Scientist: A phenylalanine lies among other aromatic side chains on the strands of our target, a DUF4252 domain-containing protein from Tenacibaculum. Facing it is a helical minibinder of 70 residues.

The target sequence is: MKKLFFLATLFFSVVSYSQIEFVESTKVDIVGQVEFVYLEKVGDNESYNLFYKNINNPINEYVFFSFNNTDNDVEKLHQIMLRGFEEMPRNKFQIKANGDVIFFKYERGDDGEMRMQIQQYVSRDPDVMTVSKFLTLSEVNKLFQK

The starting binder is: DENMYLVRRVSEVIFKVRRAAAQGGDLKKLLEILERAYEVLEKKGSDYPDFKDNKKLIRKLMKEIKKAMQ

Predicted structure:
Amino acid sequence: MKKLFFLATLFFSVVSYSQIEFVESTKVDIVGQVEFVYLEKVGDNESYNLFYKNINNPINEYVFFSFNNTDNDVEKLHQIMLRGFEEMPRNKFQIKANGDVIFFKYERGDDGEMRMQIQQYVSRDPDVMTVSKFLTLSEVNKLFQK
Amino acid sequence: DENMYLVRRVSEVIFKVRRAAAQGGDLKKLLEILERAYEVLEKKGSDYPDFKDNKKLIRKLMKEIKKAMQ
Repeated sequence: MKKLFFLATLFFSVVSYSQIEFVESTKVDIVGQVEFVYLEKVGDNESYNLFYKNINNPINEYVFFSFNNTDNDVEKLHQIMLRGFEEMPRNKFQIKANGDVIFFKYERGDDGEMRMQIQQYVSRDPDVMTVSKFLTLSEVNKLFQK
Repeated sequence: DENMYLVRRVSEVIFKVRRAAAQGGDLKKLLEILERAYEVLEKKGSDYPDFKDNKKLIRKLMKEIKKAMQ
């Protein structure tokens, strides 16, 4: 219980920490899916991932952002996405999710129906942006299947 | 789909490792994580196209991390 023992314990804890671990058997429940866009619940701690195929990459690259459902955040995210279909904004909506900056771009399709694209910048290069396919209102609702 | 589940888990790892490397994470530990993910895809033995693309992304990220370690 000496000061030296406390320092050794603290140093060992910092060195032994791993930010990331590959776990094949992580419990994952698909909340909703539309083609190459997935909303999944990870584990038992109200942690969620939204995955999408990056259509800007000729390689089949999947990217995601995560968030915790601690204050009805799943429903809040759904409502933020829906708000753009109603408002038809010229400018992208922006959210922050666990330190990530995510954009929702709204655009009218050739059929006159509004569509939304999820966008995320790679943190190192501001010129590299990952983007989802454009999703219709019906597809966004299906993704959240509430 | 078991294959697409694995693709998503590996893609999650790739993204997290890339972010951790950019934020000053333990580069040696990050390489070990990528090596394990690569091995899992190799053991699966599937010709699923997304496995091949995941392996390519892993190798690219490993090369970037090894370069940063020098």

Colleague: That is target Phe64, in a patch with Tyr38, Phe51 and Tyr62. All the structures and binding effects we discuss are computed, not measured.

Scientist: Would you expect M4R+R9P+L57K to give a stronger or weaker binder?

Colleague: Much weaker, by prediction, with no reliable bound arrangement. Originally, Met4 on helix 1 touches target Tyr38 and Tyr62, Arg9 pairs with target Glu40, and Leu57 on helix 3 meets target Ile59 and Glu61. Proline may disrupt helix 1, but the three effects can't be separated.

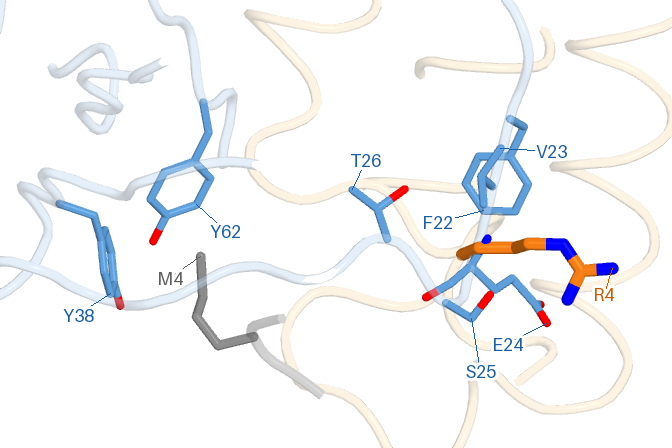
M4R overlaid on the earlier pose near target Tyr38 and Tyr62, with the old side chain gray, the new one orange and target residues blue. The close-ups each come from a single predicted structure, whose polar contacts are dashed; only those that persist from model to model count as bonds in the text.

Scientist: What's the binding verdict on E12K?

Colleague: No real predicted change. On helix 1, Glu12 sits near the like-charged target Glu40, whereas lysine forms a salt bridge with target Glu24. Both lie against target Phe51 and Phe64, so that packing may matter more than charge. The starting design remains the current lead.

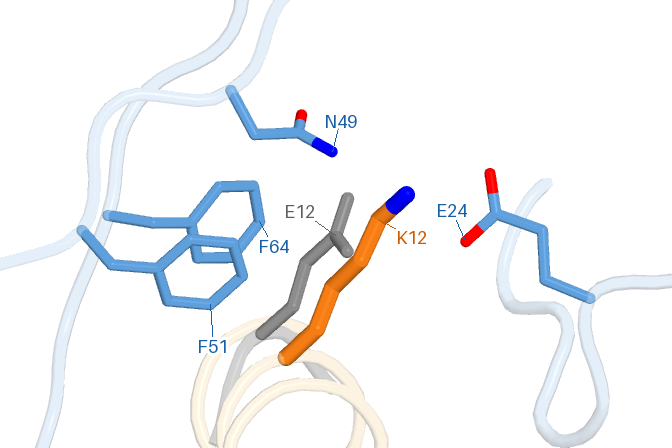
E12K with target Glu24, Phe51 and Phe64.

Scientist: Does V40S improve or worsen binding?

Colleague: Neither; the prediction looks neutral. Serine keeps valine's contact from helix 2 to target Phe22 and adds a hydrogen bond to target Glu24. That bond may simply replace one with water. The substitution isn't kept.

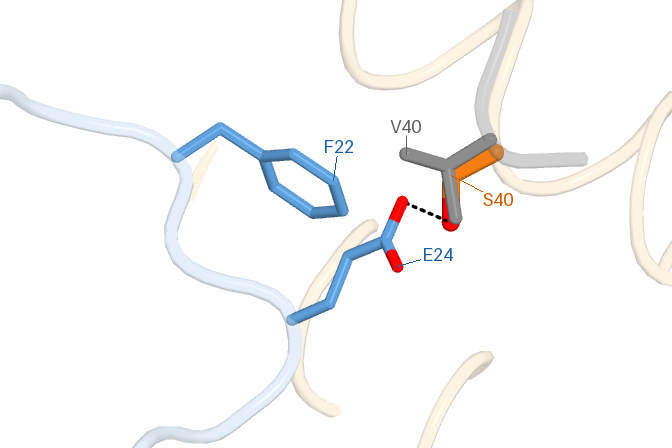
V40S with target Phe22 and Glu24.

Scientist: With D50E, is the binder stronger or weaker?

Colleague: Stronger, as modelled. On helix 3, the longer glutamate still touches target Asn60 but gives up aspartate's hydrogen bond to it, and binder Val7 leaves target Tyr62. These contacts don't explain the gain. This becomes the current lead.

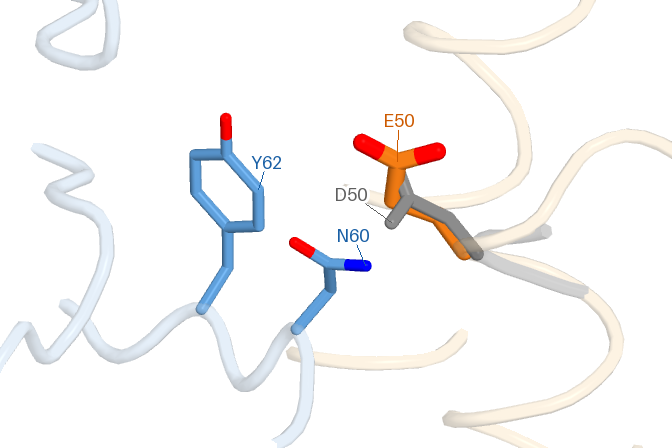
D50E with target Asn60 and Tyr62.

Scientist: What's the verdict on adding L57A?

Colleague: Very unfavorable: much weaker predicted binding. Leucine rests against target Ile59 and Glu61, while alanine only grazes Glu61. Binder Glu50 and Asp53 also lose contacts with that loop, suggesting that leucine's bulk steadies its neighbors. Leu57 stays.

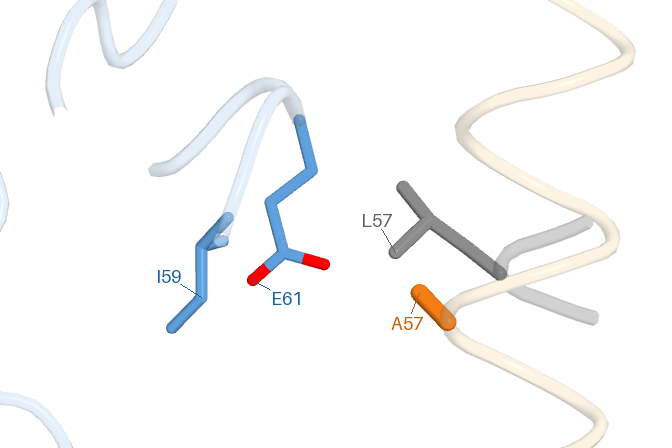
L57A with target Ile59 and Glu61.

Scientist: Can you tell me whether M4F+R8V+R9D improves or worsens binding?

Colleague: It's predicted to worsen it greatly, leaving no dependable placement on the target. In the current lead, Met4 and Arg8 cover the aromatic patch, and both Arg8 and Arg9 pair with target Glu40. Aspartate could repel that acid, though no single substitution can be blamed. All are dropped.

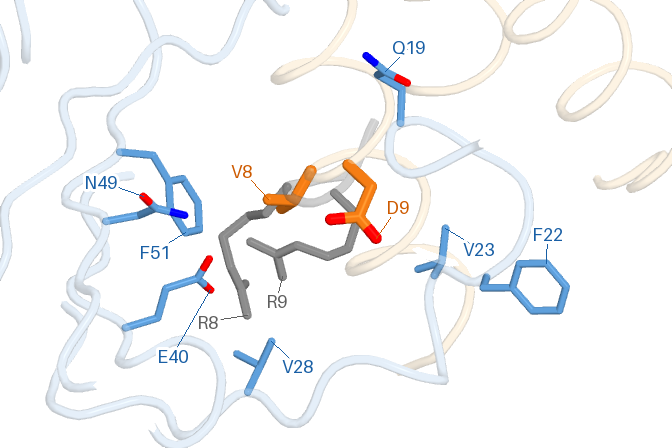
R8V+R9D with target Val28, Glu40 and Phe51.

Scientist: Would R8I alone make it stronger or weaker?

Colleague: Much weaker, in the prediction. Isoleucine retains arginine's contacts with target Tyr38 and Phe51 but lacks its salt bridge to Glu40. The binder shifts, and its Met4 leaves target Tyr38. The cause needn't be charge alone: isoleucine branches close to the backbone and may fit this helical position poorly. It isn't kept.

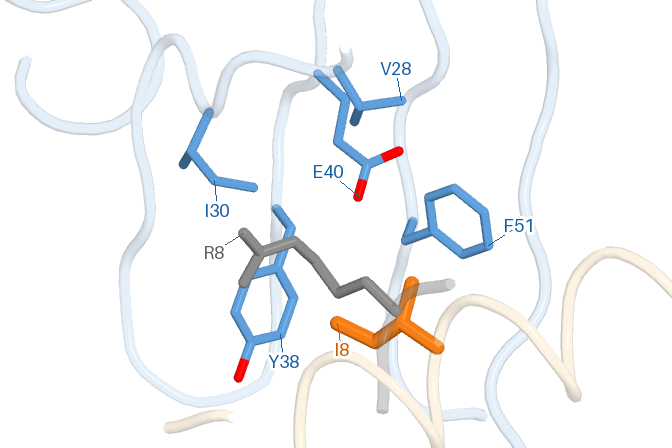
R8I with target Tyr38, Glu40 and Phe51.

Scientist: What's the verdict on A37E?

Colleague: Unfavorable: weaker computed binding. Neither residue at this helix 2 position has a persistent target contact. The binder moves and its Arg9 gains contact with target Val28, but that doesn't explain the loss. Ala37 stays.

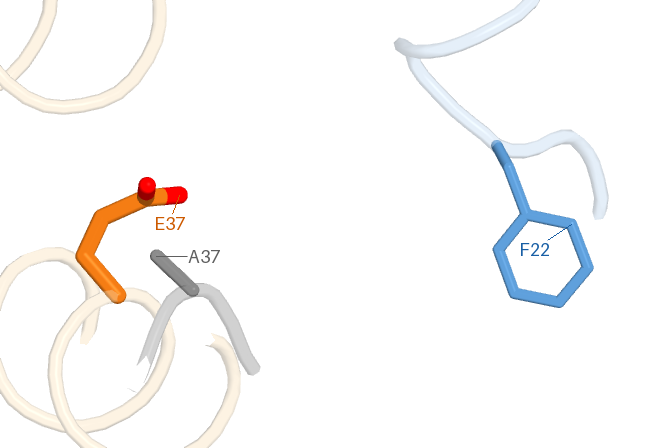
A37E with target Phe22.

Scientist: Does K16M+R19K+L57Y help or hurt?

Colleague: It hurts predicted binding badly and is discarded. The binder shifts, and Met16 keeps lysine's contact with target Phe64 while trading target Ile20 for Leu4 and Leu7. Lys19 preserves the salt bridge to target Asp100. Tyr57 hydrogen-bonds to target Glu61 but loses Ile59. This trial alone can't apportion the damage.

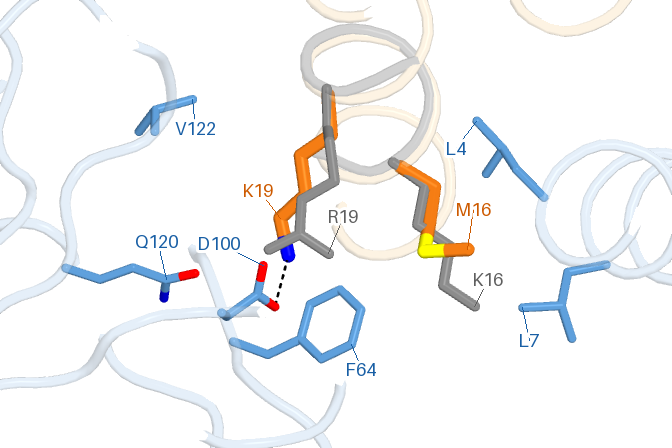
K16M+R19K, with the old binder overlaid on the new pose, near target Leu4, Leu7, Phe64 and Asp100.

Scientist: Would you call R19V stronger or weaker?

Colleague: Weaker, by prediction. Arg19 reaches from helix 1 to target Asp100, while the short, uncharged valine finds no steady partner. Binder Arg18 gains a salt bridge to target Glu61, apparently too little to compensate. Arg19 stays.

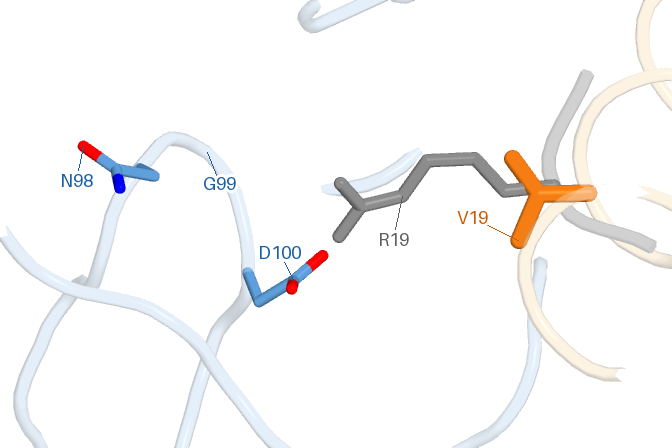
R19V with target Asn98, Gly99 and Asp100.

Scientist: And the verdict on L57Y by itself?

Colleague: Strongly unfavorable for modelled binding, so leucine remains. Tyrosine again gains a hydrogen bond to target Glu61 and loses Ile59. Alanine loses Ile59 too, which suggests that a well-fitted nonpolar contact matters more here than size or an extra polar bond.

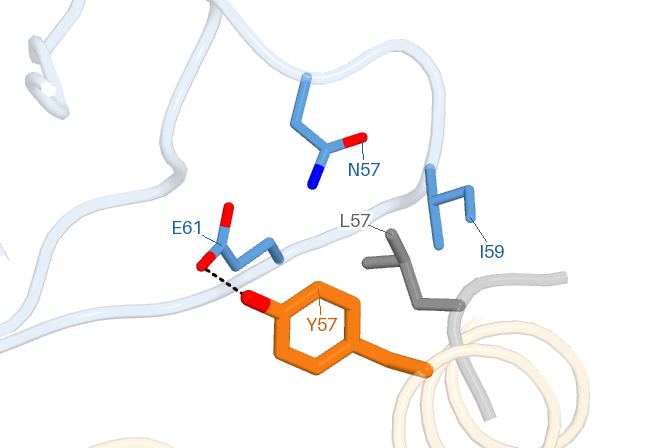
L57Y with target Asn57, Ile59 and Glu61.

Scientist: Does E50S+D53N+L57R improve or worsen things?

Colleague: It sharply worsens predicted binding, and none is retained. Ser50 trades packing against target Asn60 for a bond to its backbone. Arg57 pairs with target Glu61 and bonds to the Tyr62 backbone, but leaves Ile59. Asn53 loses both of aspartate's hydrogen bonds to target Asn60. Together, the new polar contacts seem a poor replacement for the original fit.

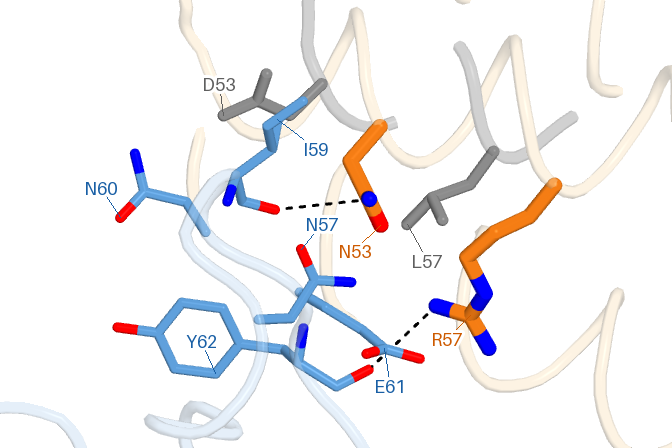
D53N+L57R with target Ile59, Asn60, Glu61 and Tyr62.

Scientist: Would R9T give a stronger or weaker binder?

Colleague: Far weaker is the expectation, with no trustworthy bound structure. Threonine can't reproduce arginine's salt bridge to target Glu40, and it is less suited to a helix. Every tested replacement of Arg9 comes with an uncertain placement, and this one isolates it, so it probably anchors helix 1. It stays.

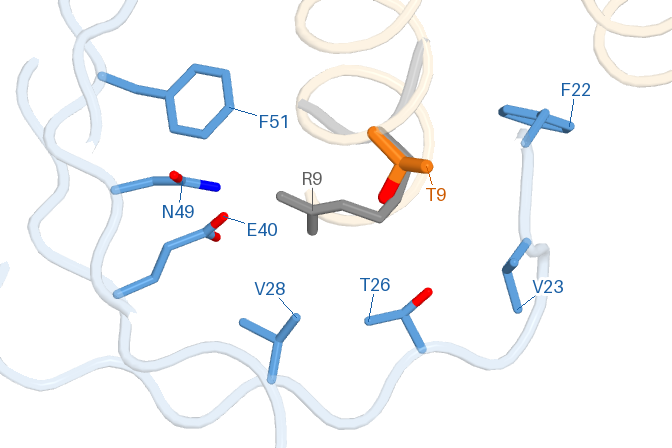
R9T overlaid on the earlier pose near target Val28, Glu40 and Phe51.

Scientist: What's the binding verdict on R8L+A22E+K56I?

Colleague: Favorable: stronger predicted binding. Leu8 gives up the salt bridge to target Glu40, keeps Tyr38 and Phe51, and adds Tyr62. Leucine branches farther out than isoleucine, which may suit those rings. Where Ala22 and Lys56 have no stable partners, Glu22 on helix 1 reaches target Ser123 and Arg124, and Ile56 on helix 3 meets target Ile59. Binder Arg9 also gains target Val28. All three substitutions enter the current lead, their separate contributions unknown.

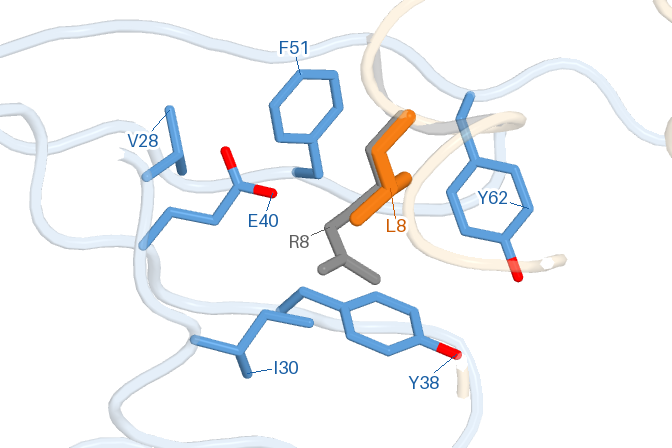
R8L with target Tyr38, Glu40, Phe51 and Tyr62.

Scientist: Does D53H improve or worsen binding?

Colleague: It worsens it greatly, as computed. Histidine still touches target Ile59 but loses aspartate's hydrogen bonds to the side chain and backbone of target Asn60. The binder shifts, and its Glu50 leaves Asn60 too. Asparagine also loses those bonds, so a compact carboxylate seems to suit this loop. Asp53 stays.

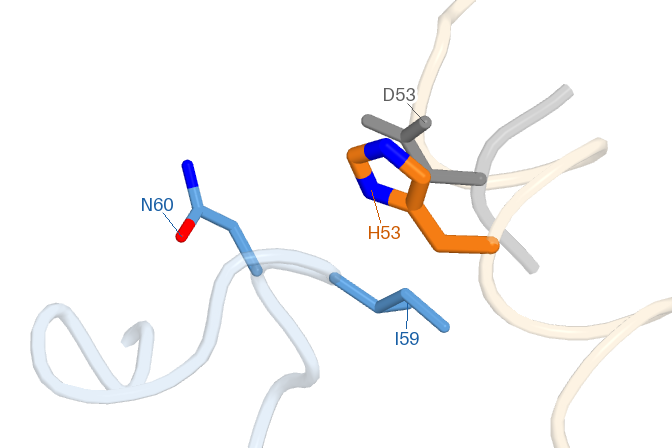
D53H with target Ile59 and Asn60.

Scientist: With F15Q, is the result stronger or weaker?

Colleague: Stronger, by prediction, and it's kept. On helix 1, glutamine preserves phenylalanine's contacts with target Phe64 and Val122 and adds a hydrogen bond to the Phe64 backbone. The binder shifts, bringing its Arg18 against target Ser123. The amide plausibly helps by satisfying a backbone group that a nonpolar ring can't.

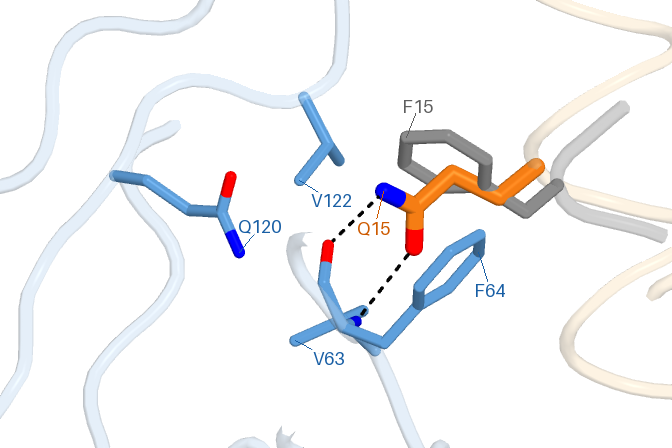
F15Q with target Phe64 and Val122.

Scientist: Which design is best overall?

Colleague: The one carrying R8L+F15Q+A22E+D50E+K56I. It's predicted to bind far better than the start, with a confidently modelled interface.

Its sequence is: DENMYLVLRVSEVIQKVRRAAEQGGDLKKLLEILERAYEVLEKKGSDYPEFKDNKILIRKLMKEIKKAMQ

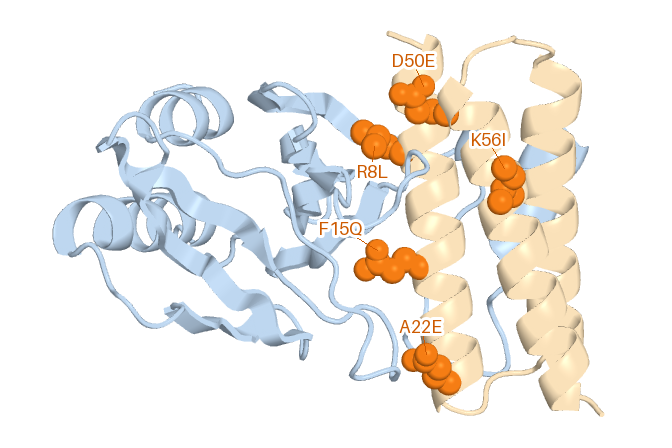
The final complex, with the target pale blue, the binder pale orange and side chains that differ from the start as orange spheres.

Scientist: So what does this target want from a binder?

Colleague: The predictions favor a helix covering the target's aromatic strands through Met4, Leu8, Ser11, Glu12 and Lys16, with either charge tolerated at position 12. Along that helix, they favor long positive side chains at 9 and 19 for target Glu40 and Asp100, and glutamine at 15 to combine packing with a backbone hydrogen bond. Against the target's Ile59 to Glu61 loop, they favor glutamate at 50, a short acid at 53 and nonpolar leucine at 57. Binder Leu8, Glu22 and Ile56 are supported only as a group.

They argue against removing the charge at binder positions 9 or 19, and against isoleucine at 8, glutamate at 37 or histidine at 53. At 57, they disfavor giving up the contact with target Ile59, even in exchange for a new hydrogen bond.